Engineer: The binder covers a mostly helical surface on an anti-sigma factor antagonist from Actinospica, where hydrophobic side chains lie among serines and charged residues.

The target sequence is: MERTREACDEGRHSVTDQITPRLSVTAYEEASVPATVVVAKGDVDLASADHLRTLLLPAIEQGTTVLDLTGVEFCDSSGLRVLMEVDRKARADGASFRLAGPTAPVERLLGLTKAHEVLSVYPDVETALHA

The starting minibinder, 79 residues long, is: SLSREEIEDKLIENLAEVLAEVFNRKYKVNVTSEELKEKIRERLEELAENEGFDPYDFGGLEVEILKDLPGIEMKPIEQ

Folding the sequences together gives this model.
Amino acid sequence: MERTREACDEGRHSVTDQITPRLSVTAYEEASVPATVVVAKGDVDLASADHLRTLLLPAIEQGTTVLDLTGVEFCDSSGLRVLMEVDRKARADGASFRLAGPTAPVERLLGLTKAHEVLSVYPDVETALHA
Amino acid sequence: SLSREEIEDKLIENLAEVLAEVFNRKYKVNVTSEELKEKIRERLEELAENEGFDPYDFGGLEVEILKDLPGIEMKPIEQ
């Protein structure tokens, strides 16, 4: 049975009608330095941003946290809001939150919003770990 | 599941909150997220009248919104 949920959108469906697995988030403790690496793979959007948040906040409580973004090809303002929230928490706690390896689309979003000027962004995980 | 309108509203709200925080921290611009939300909505309405533009294309939408918002003009780096 087909359902149409077209609100104020000239009568066509948008990405909002999809419910699919969109984000994998895992974490590990780095052996070489006292840090947690959180690895995100997939899309960070309204449906998945809370999943990312639930892994990042506990990691920040443990200390230095590196978010590996190399597997993230899409991020919207929902994802960016989570990054800002986690950064604010880290700064309040005296912890370090570092973004590593953003893809070109993510780099563009960070640049256009100037969030890269308030977030700590590195070209890859190895660089972020030794920052 | 959220309607298209509810999703759009959430994305606008999230963008406005991010921009307000960035501006307060880096540029000392005293705008509220509510003021930015209104400017973002105005821009979306203008873009929606332009057939062929997808207002949910995050890369195109945010570029167009940011270019027209007052108080976010970024001076050339060589200054």

How does it sit?

Analyst: Its first helix runs along the target's Ser77, Arg81 and Met84 toward Val118, while its third helix meets target Leu112. All structures and binding effects here are computed, not measured, and may be mistaken.

Engineer: Each step makes substitutions in the parent sequence, meaning the best binder so far. What about Glu5 to Tyr, Glu17 to Trp and Val18 to Asp?

Analyst: They are predicted to weaken binding greatly, leaving no reliable pose. Val18 lies against target Leu80, Arg81 and Met84, where burying a carboxylate is probably costly. Trp17 also cannot replace Glu17's salt bridge to target Arg81, so the blame may be shared.

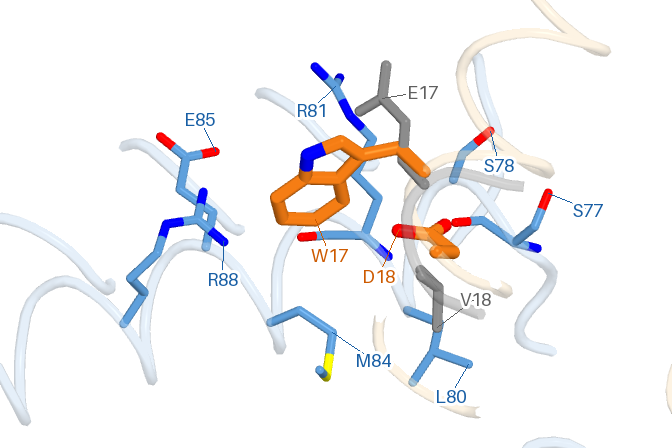
Val18 to Asp and Glu17 to Trp, overlaid on the parent pose near target Leu80, Arg81 and Met84, with old side chains gray, new ones orange and target residues blue. In every panel, a dashed line is a polar contact in that particular model; the discussion ignores those that don't recur across predictions.

Engineer: And Glu21 to Lys with Lys26 to Gln?

Analyst: The modelled interaction gets much weaker, and the placement becomes uncertain. Glu21 pairs with target Arg88, which lysine would probably repel. Lys26's contacts with target Glu117 and Val118 are also at stake.

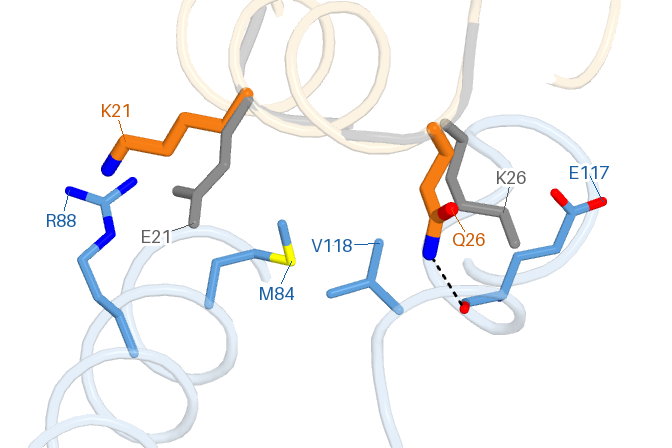
Glu21 to Lys and Lys26 to Gln, with target Met84, Arg88, Glu117 and Val118.

Engineer: What do Val18 to Thr, Pro55 to Arg and Glu62 to Asp do?

Analyst: Predicted binding weakens. Thr18 keeps target Leu80 and Met84 but loses Arg81, and its hydroxyl may suit this greasy spot poorly. Asp62 loses glutamate's faint contacts, while position 55 stays clear of the target.

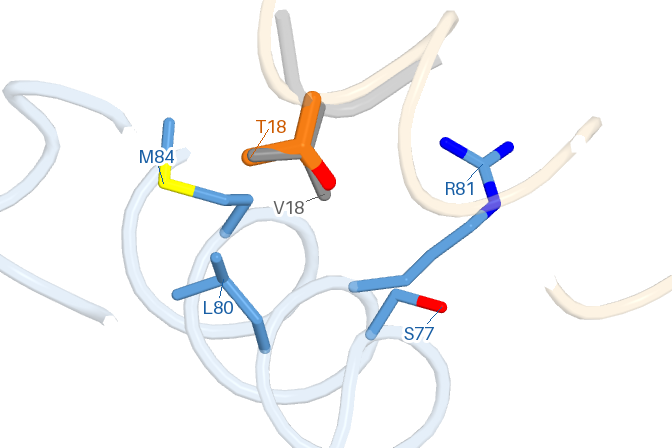
Val18 to Thr, with target Leu80, Arg81 and Met84.

Engineer: Suppose we take Asn14 to Gln, Glu21 to Gln and Met74 to Tyr.

Analyst: That is predicted to weaken binding sharply, with no dependable pose. Asn14 hydrogen-bonds to target Ser78, and a longer amide may overshoot. Gln21 lacks the charge for target Arg88, and Tyr74 replaces a methionine resting on target Lys114. Any could contribute.

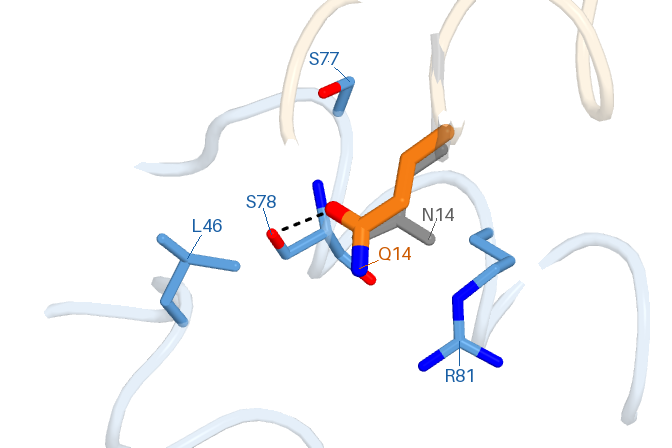
Asn14 to Gln, with target Ser77, Ser78 and Arg81.

Engineer: How about Ser1 to Asp and Ile7 to Val?

Analyst: The modelled interaction is essentially unchanged, so the parent sequence stays. Val7 rests against target Leu46, which isoleucine only grazes, and Asp1 makes no lasting contact. Elsewhere, binder Tyr27 loses its hydrogen bond to target Glu117, and binder Glu62 nears the like-charged target Asp76, possibly offsetting any gain.

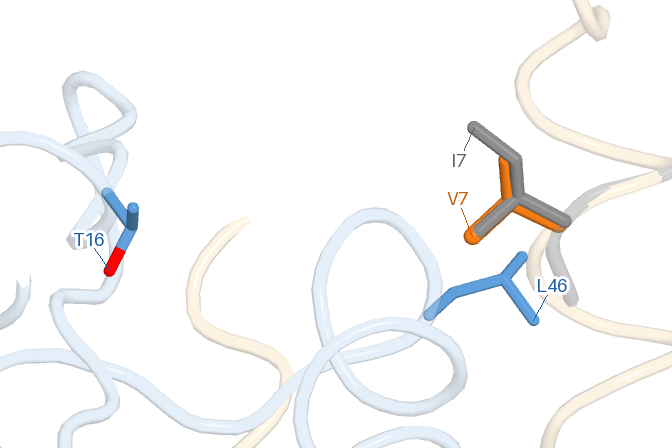
Ile7 to Val, with target Thr16 and Leu46.

Engineer: What follows from Arg4 to Ala, Glu21 to Val and Asp54 to Glu?

Analyst: The modelled interaction gets weaker. Val21 still touches target Met84, but the salt bridge to Arg88 goes, a plausible cause since positions 4 and 54 are off the interface. Binder Val22 and Tyr27 also lose their respective links to target Ala115 and Glu117.

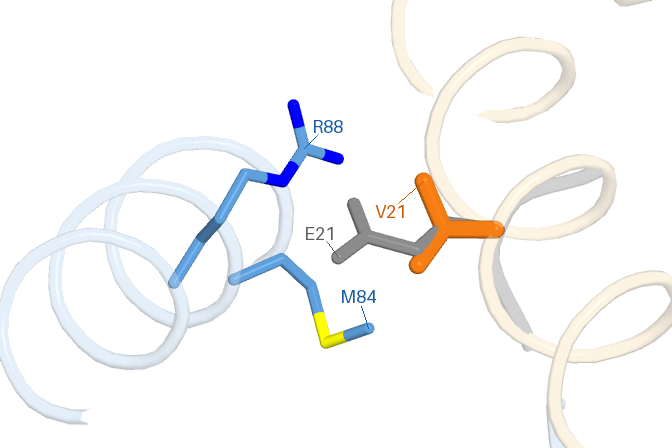
Glu21 to Val, with target Met84 and Arg88.

Engineer: And Asn14 to Thr with Tyr27 to His?

Analyst: This pair is predicted to weaken binding. Thr14 loses the hydrogen bond to target Ser78, and His27 gives up tyrosine's contacts with target Lys114 and Glu117. The binder shifts, separating its Val63 from target Leu112. New bonds from binder Arg25 and Lys26 apparently don't compensate.

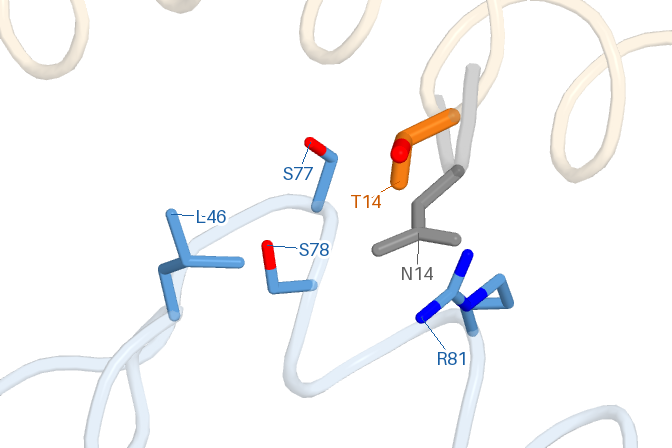
Asn14 to Thr, with target Ser77, Ser78 and Arg81.

Engineer: Does Leu11 to Gln with Tyr27 to Arg matter?

Analyst: Yes, predicted binding weakens. Leu11 has a backbone hydrogen bond with target Ser77, which Gln11 merely brushes, so leucine may help seat the helix. Arg27 finds no lasting partner, even though its charge could complement target Glu117.

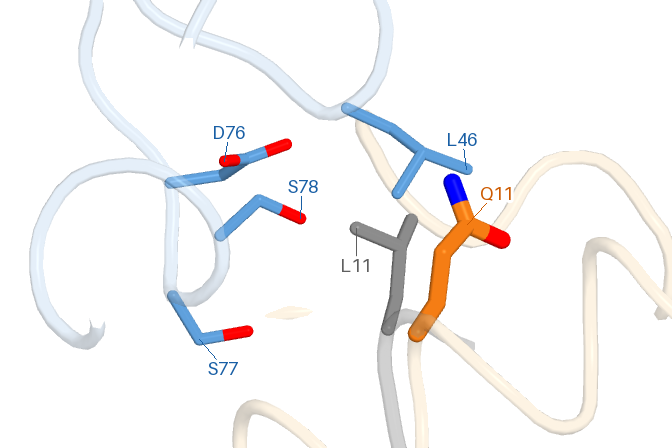
Leu11 to Gln, with target Asp76, Ser77 and Ser78.

Engineer: What about Asn14 to Gln, Val22 to Tyr and Asp54 to Gln?

Analyst: The modelled interaction gets far weaker, and no trustworthy pose emerges. Val22 nestles against target Lys114, Ala115 and Val118, where a large ring may not fit. Gln14 is suspect again, though it never appears alone.

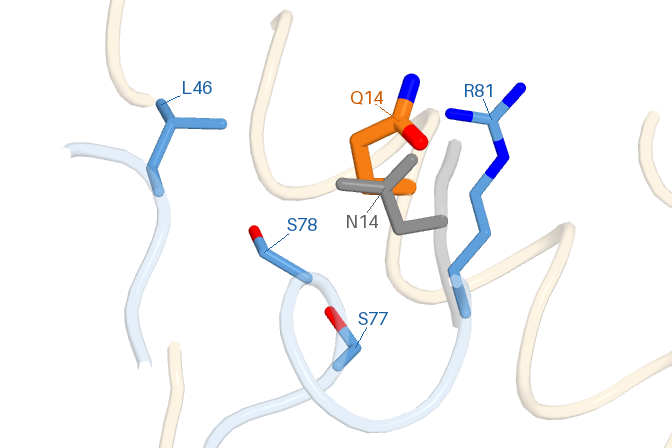
Asn14 to Gln, overlaid on the parent pose beside target Ser77, Ser78 and Arg81.

Engineer: Take Arg4 to His, Glu8 to Asp and Val18 to Ala.

Analyst: Predicted binding falls steeply, with the binder's position unresolved. Only Val18 of the three contacts the target in the parent sequence, and alanine probably leaves a gap beside target Leu80 and Met84. With Asp18 and Thr18, this suggests a need for both bulk and nonpolar character.

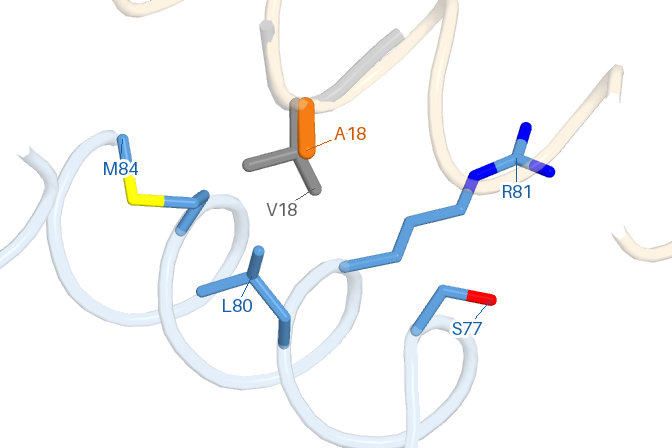
Val18 to Ala, with target Leu80, Arg81 and Met84.

Engineer: How do Arg4 to Tyr, Leu15 to Arg and Ala48 to His fare?

Analyst: They are predicted to weaken binding severely, and the pose is uncertain. Leu15 sits against target Ser77, where a long, charged side chain may be hard to accommodate. The other two positions have no stable target contact, although effects on the binder's fold remain possible.

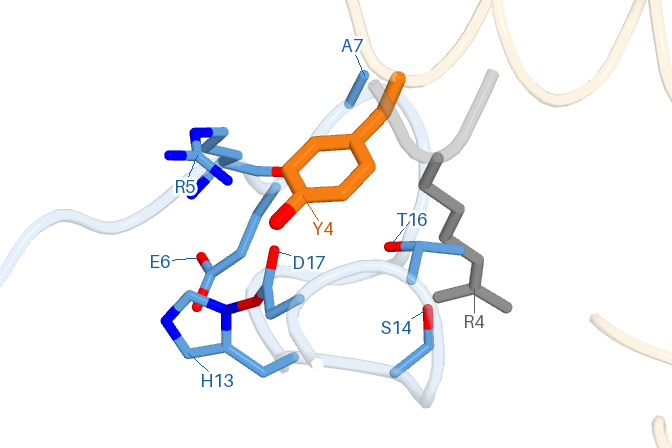
Arg4 to Tyr, overlaid on the parent pose near target Glu6, His13 and Thr16.

Engineer: What happens with Glu21 to Asp and Arg25 to Lys?

Analyst: The modelled interaction weakens. Asp21 keeps both target Met84 and the bridge to Arg88. Lys25, however, loses arginine's salt bridge to target Asp87 and its hydrogen bond to the Val118 backbone, while staying near the positive Arg91. Arginine's branched tip can serve several partners, which probably matters here.

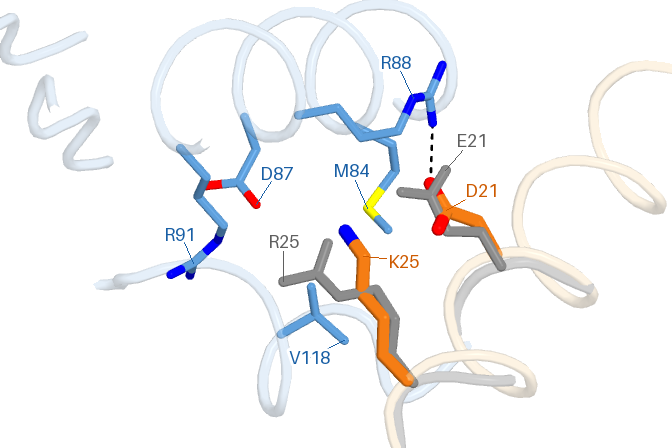
Glu21 to Asp and Arg25 to Lys, with target Asp87, Arg88, Arg91 and Val118.

Engineer: And Arg25 to Lys with Lys26 to His?

Analyst: Here the modelled interaction gets much weaker. Lys25 loses the same bonds, and His26 hydrogen-bonds to target Glu117 but leaves Val118. The binder moves, breaking its Glu17, Tyr27 and Leu66 contacts with target Arg81, Glu117 and Leu112, respectively. Disturbing both neighbors may loosen the whole arrangement.

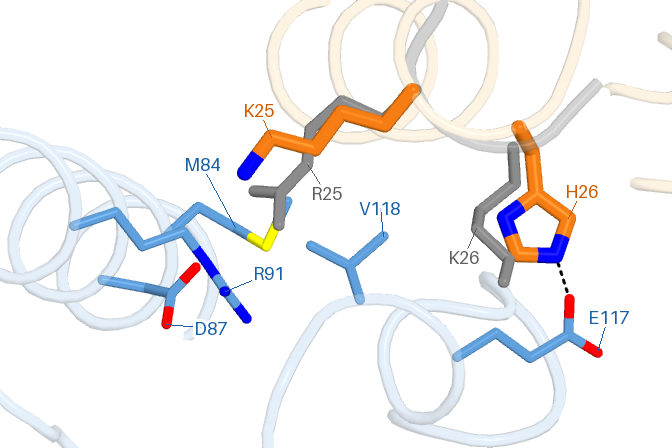
Arg25 to Lys and Lys26 to His, with target Asp87, Glu117 and Val118.

Engineer: What of Arg4 to Leu with Glu21 to Val?

Analyst: That is predicted to weaken binding. Leu4 stays off the target, and Val21 again keeps target Met84 without the Arg88 bridge. The same result with different companions suggests that the negative charge matters.

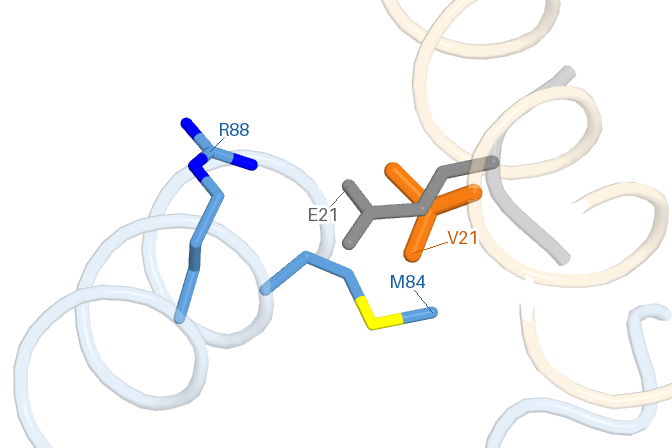
Glu21 to Val, beside target Met84 and Arg88.

Engineer: Consider Glu8 to Arg and Glu21 to Asp.

Analyst: They are predicted to strengthen binding, and both enter the parent sequence. Asp21 preserves the contacts with target Met84 and Arg88, while Arg8 has no steady partner. Binder Arg25 gains a hydrogen bond to the target's Met84 backbone but also approaches the positive Arg88. The contacts don't clearly explain the gain, and neither substitution earns sole credit. Still, Lys25 now looks the likelier problem in the earlier Asp21 pair.

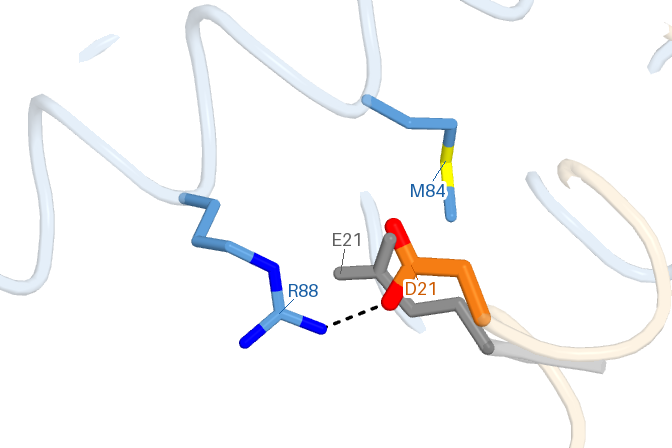
Glu21 to Asp, with target Met84 and Arg88.

Engineer: From there, what do Ile7 to Leu, Lys10 to Tyr and Glu62 to Ala do?

Analyst: The modelled interaction becomes far weaker. Leu7 and Tyr10 both maintain contact with target Leu46. In this parent sequence, Glu62 lies against target Asp76 and hydrogen-bonds to Ser77's side chain and backbone, whereas Ala62 only skims Leu112. The pose changes, pulling binder Leu15 and Leu66 off their partners, so Glu62 may be an anchor.

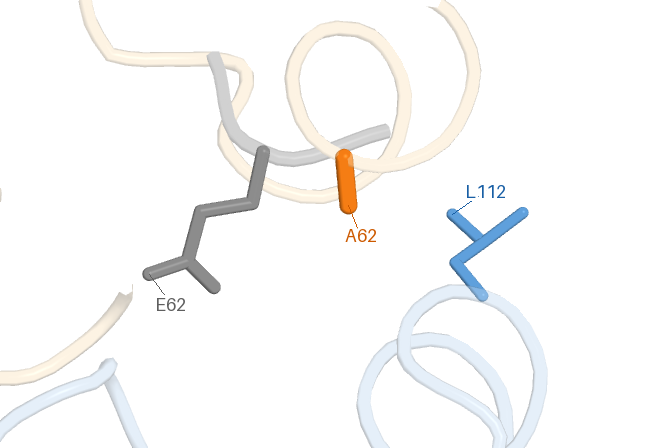
Glu62 to Ala near target Leu112, with the old binder overlaid on the new pose.

Engineer: And Phe23 to Tyr, Val29 to Lys and Phe58 to Gln?

Analyst: The modelled interaction gets stronger, and all three are kept. None of the old residues has a steady target contact in this parent sequence, and of the new ones only Gln58 grazes target Phe74. Binder Leu11 gains contact with target Asp76, while binder Leu66 loses target Thr113. More polar side chains may suit these positions, but the contacts leave the gain unexplained.

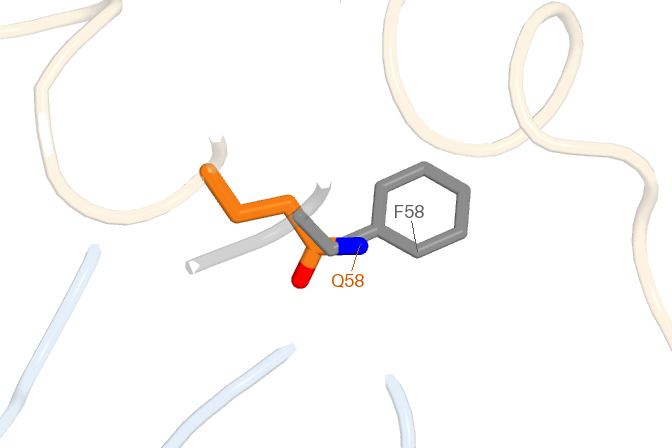
Phe58 to Gln, with no target residue near enough to be drawn.

Engineer: Which design is best overall?

Analyst: That one, carrying Glu8 to Arg, Glu21 to Asp, Phe23 to Tyr, Val29 to Lys and Phe58 to Gln. It is predicted to bind much more strongly than the start, with a confidently modelled interface.

Its sequence is: SLSREEIRDKLIENLAEVLADVYNRKYKKNVTSEELKEKIRERLEELAENEGFDPYDQGGLEVEILKDLPGIEMKPIEQ

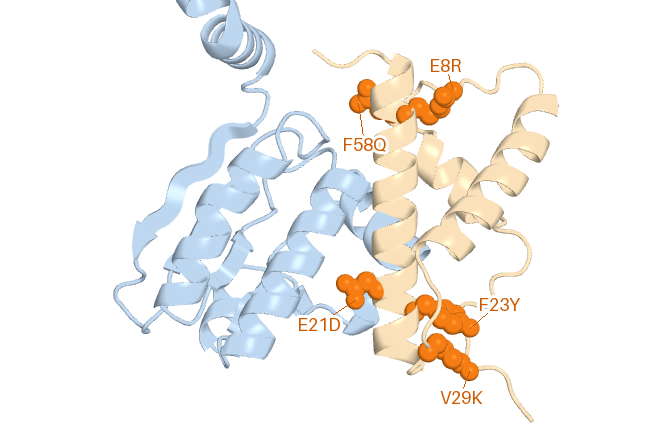
The final complex, with the target pale blue, the binder pale orange and side chains that differ from the start as orange spheres.

Engineer: So what does this target want from a binder?

Analyst: The predictions favor a first helix with compact hydrophobic side chains at the center: Val18 against target Leu80, and Val22 against Met84 and Ala115. Nearby, they favor Leu11 and Leu15 by target Ser77, and Asn14 bonding to Ser78. The charged positions suit an acid at 21 for target Arg88, arginine at 25 for Asp87 and lysine at 26 for Glu117. On the third helix, Glu62 holds target Ser77, while Val63 and Leu66 cover Leu112.

Because substitutions come in groups, each warning is an inference. The predictions argue against shrinking Val18 or making it polar, enlarging Val22, charging position 15, replacing Asn14 or Tyr27, shortening Glu62, swapping Arg25 for lysine, and removing or reversing the charge at 21.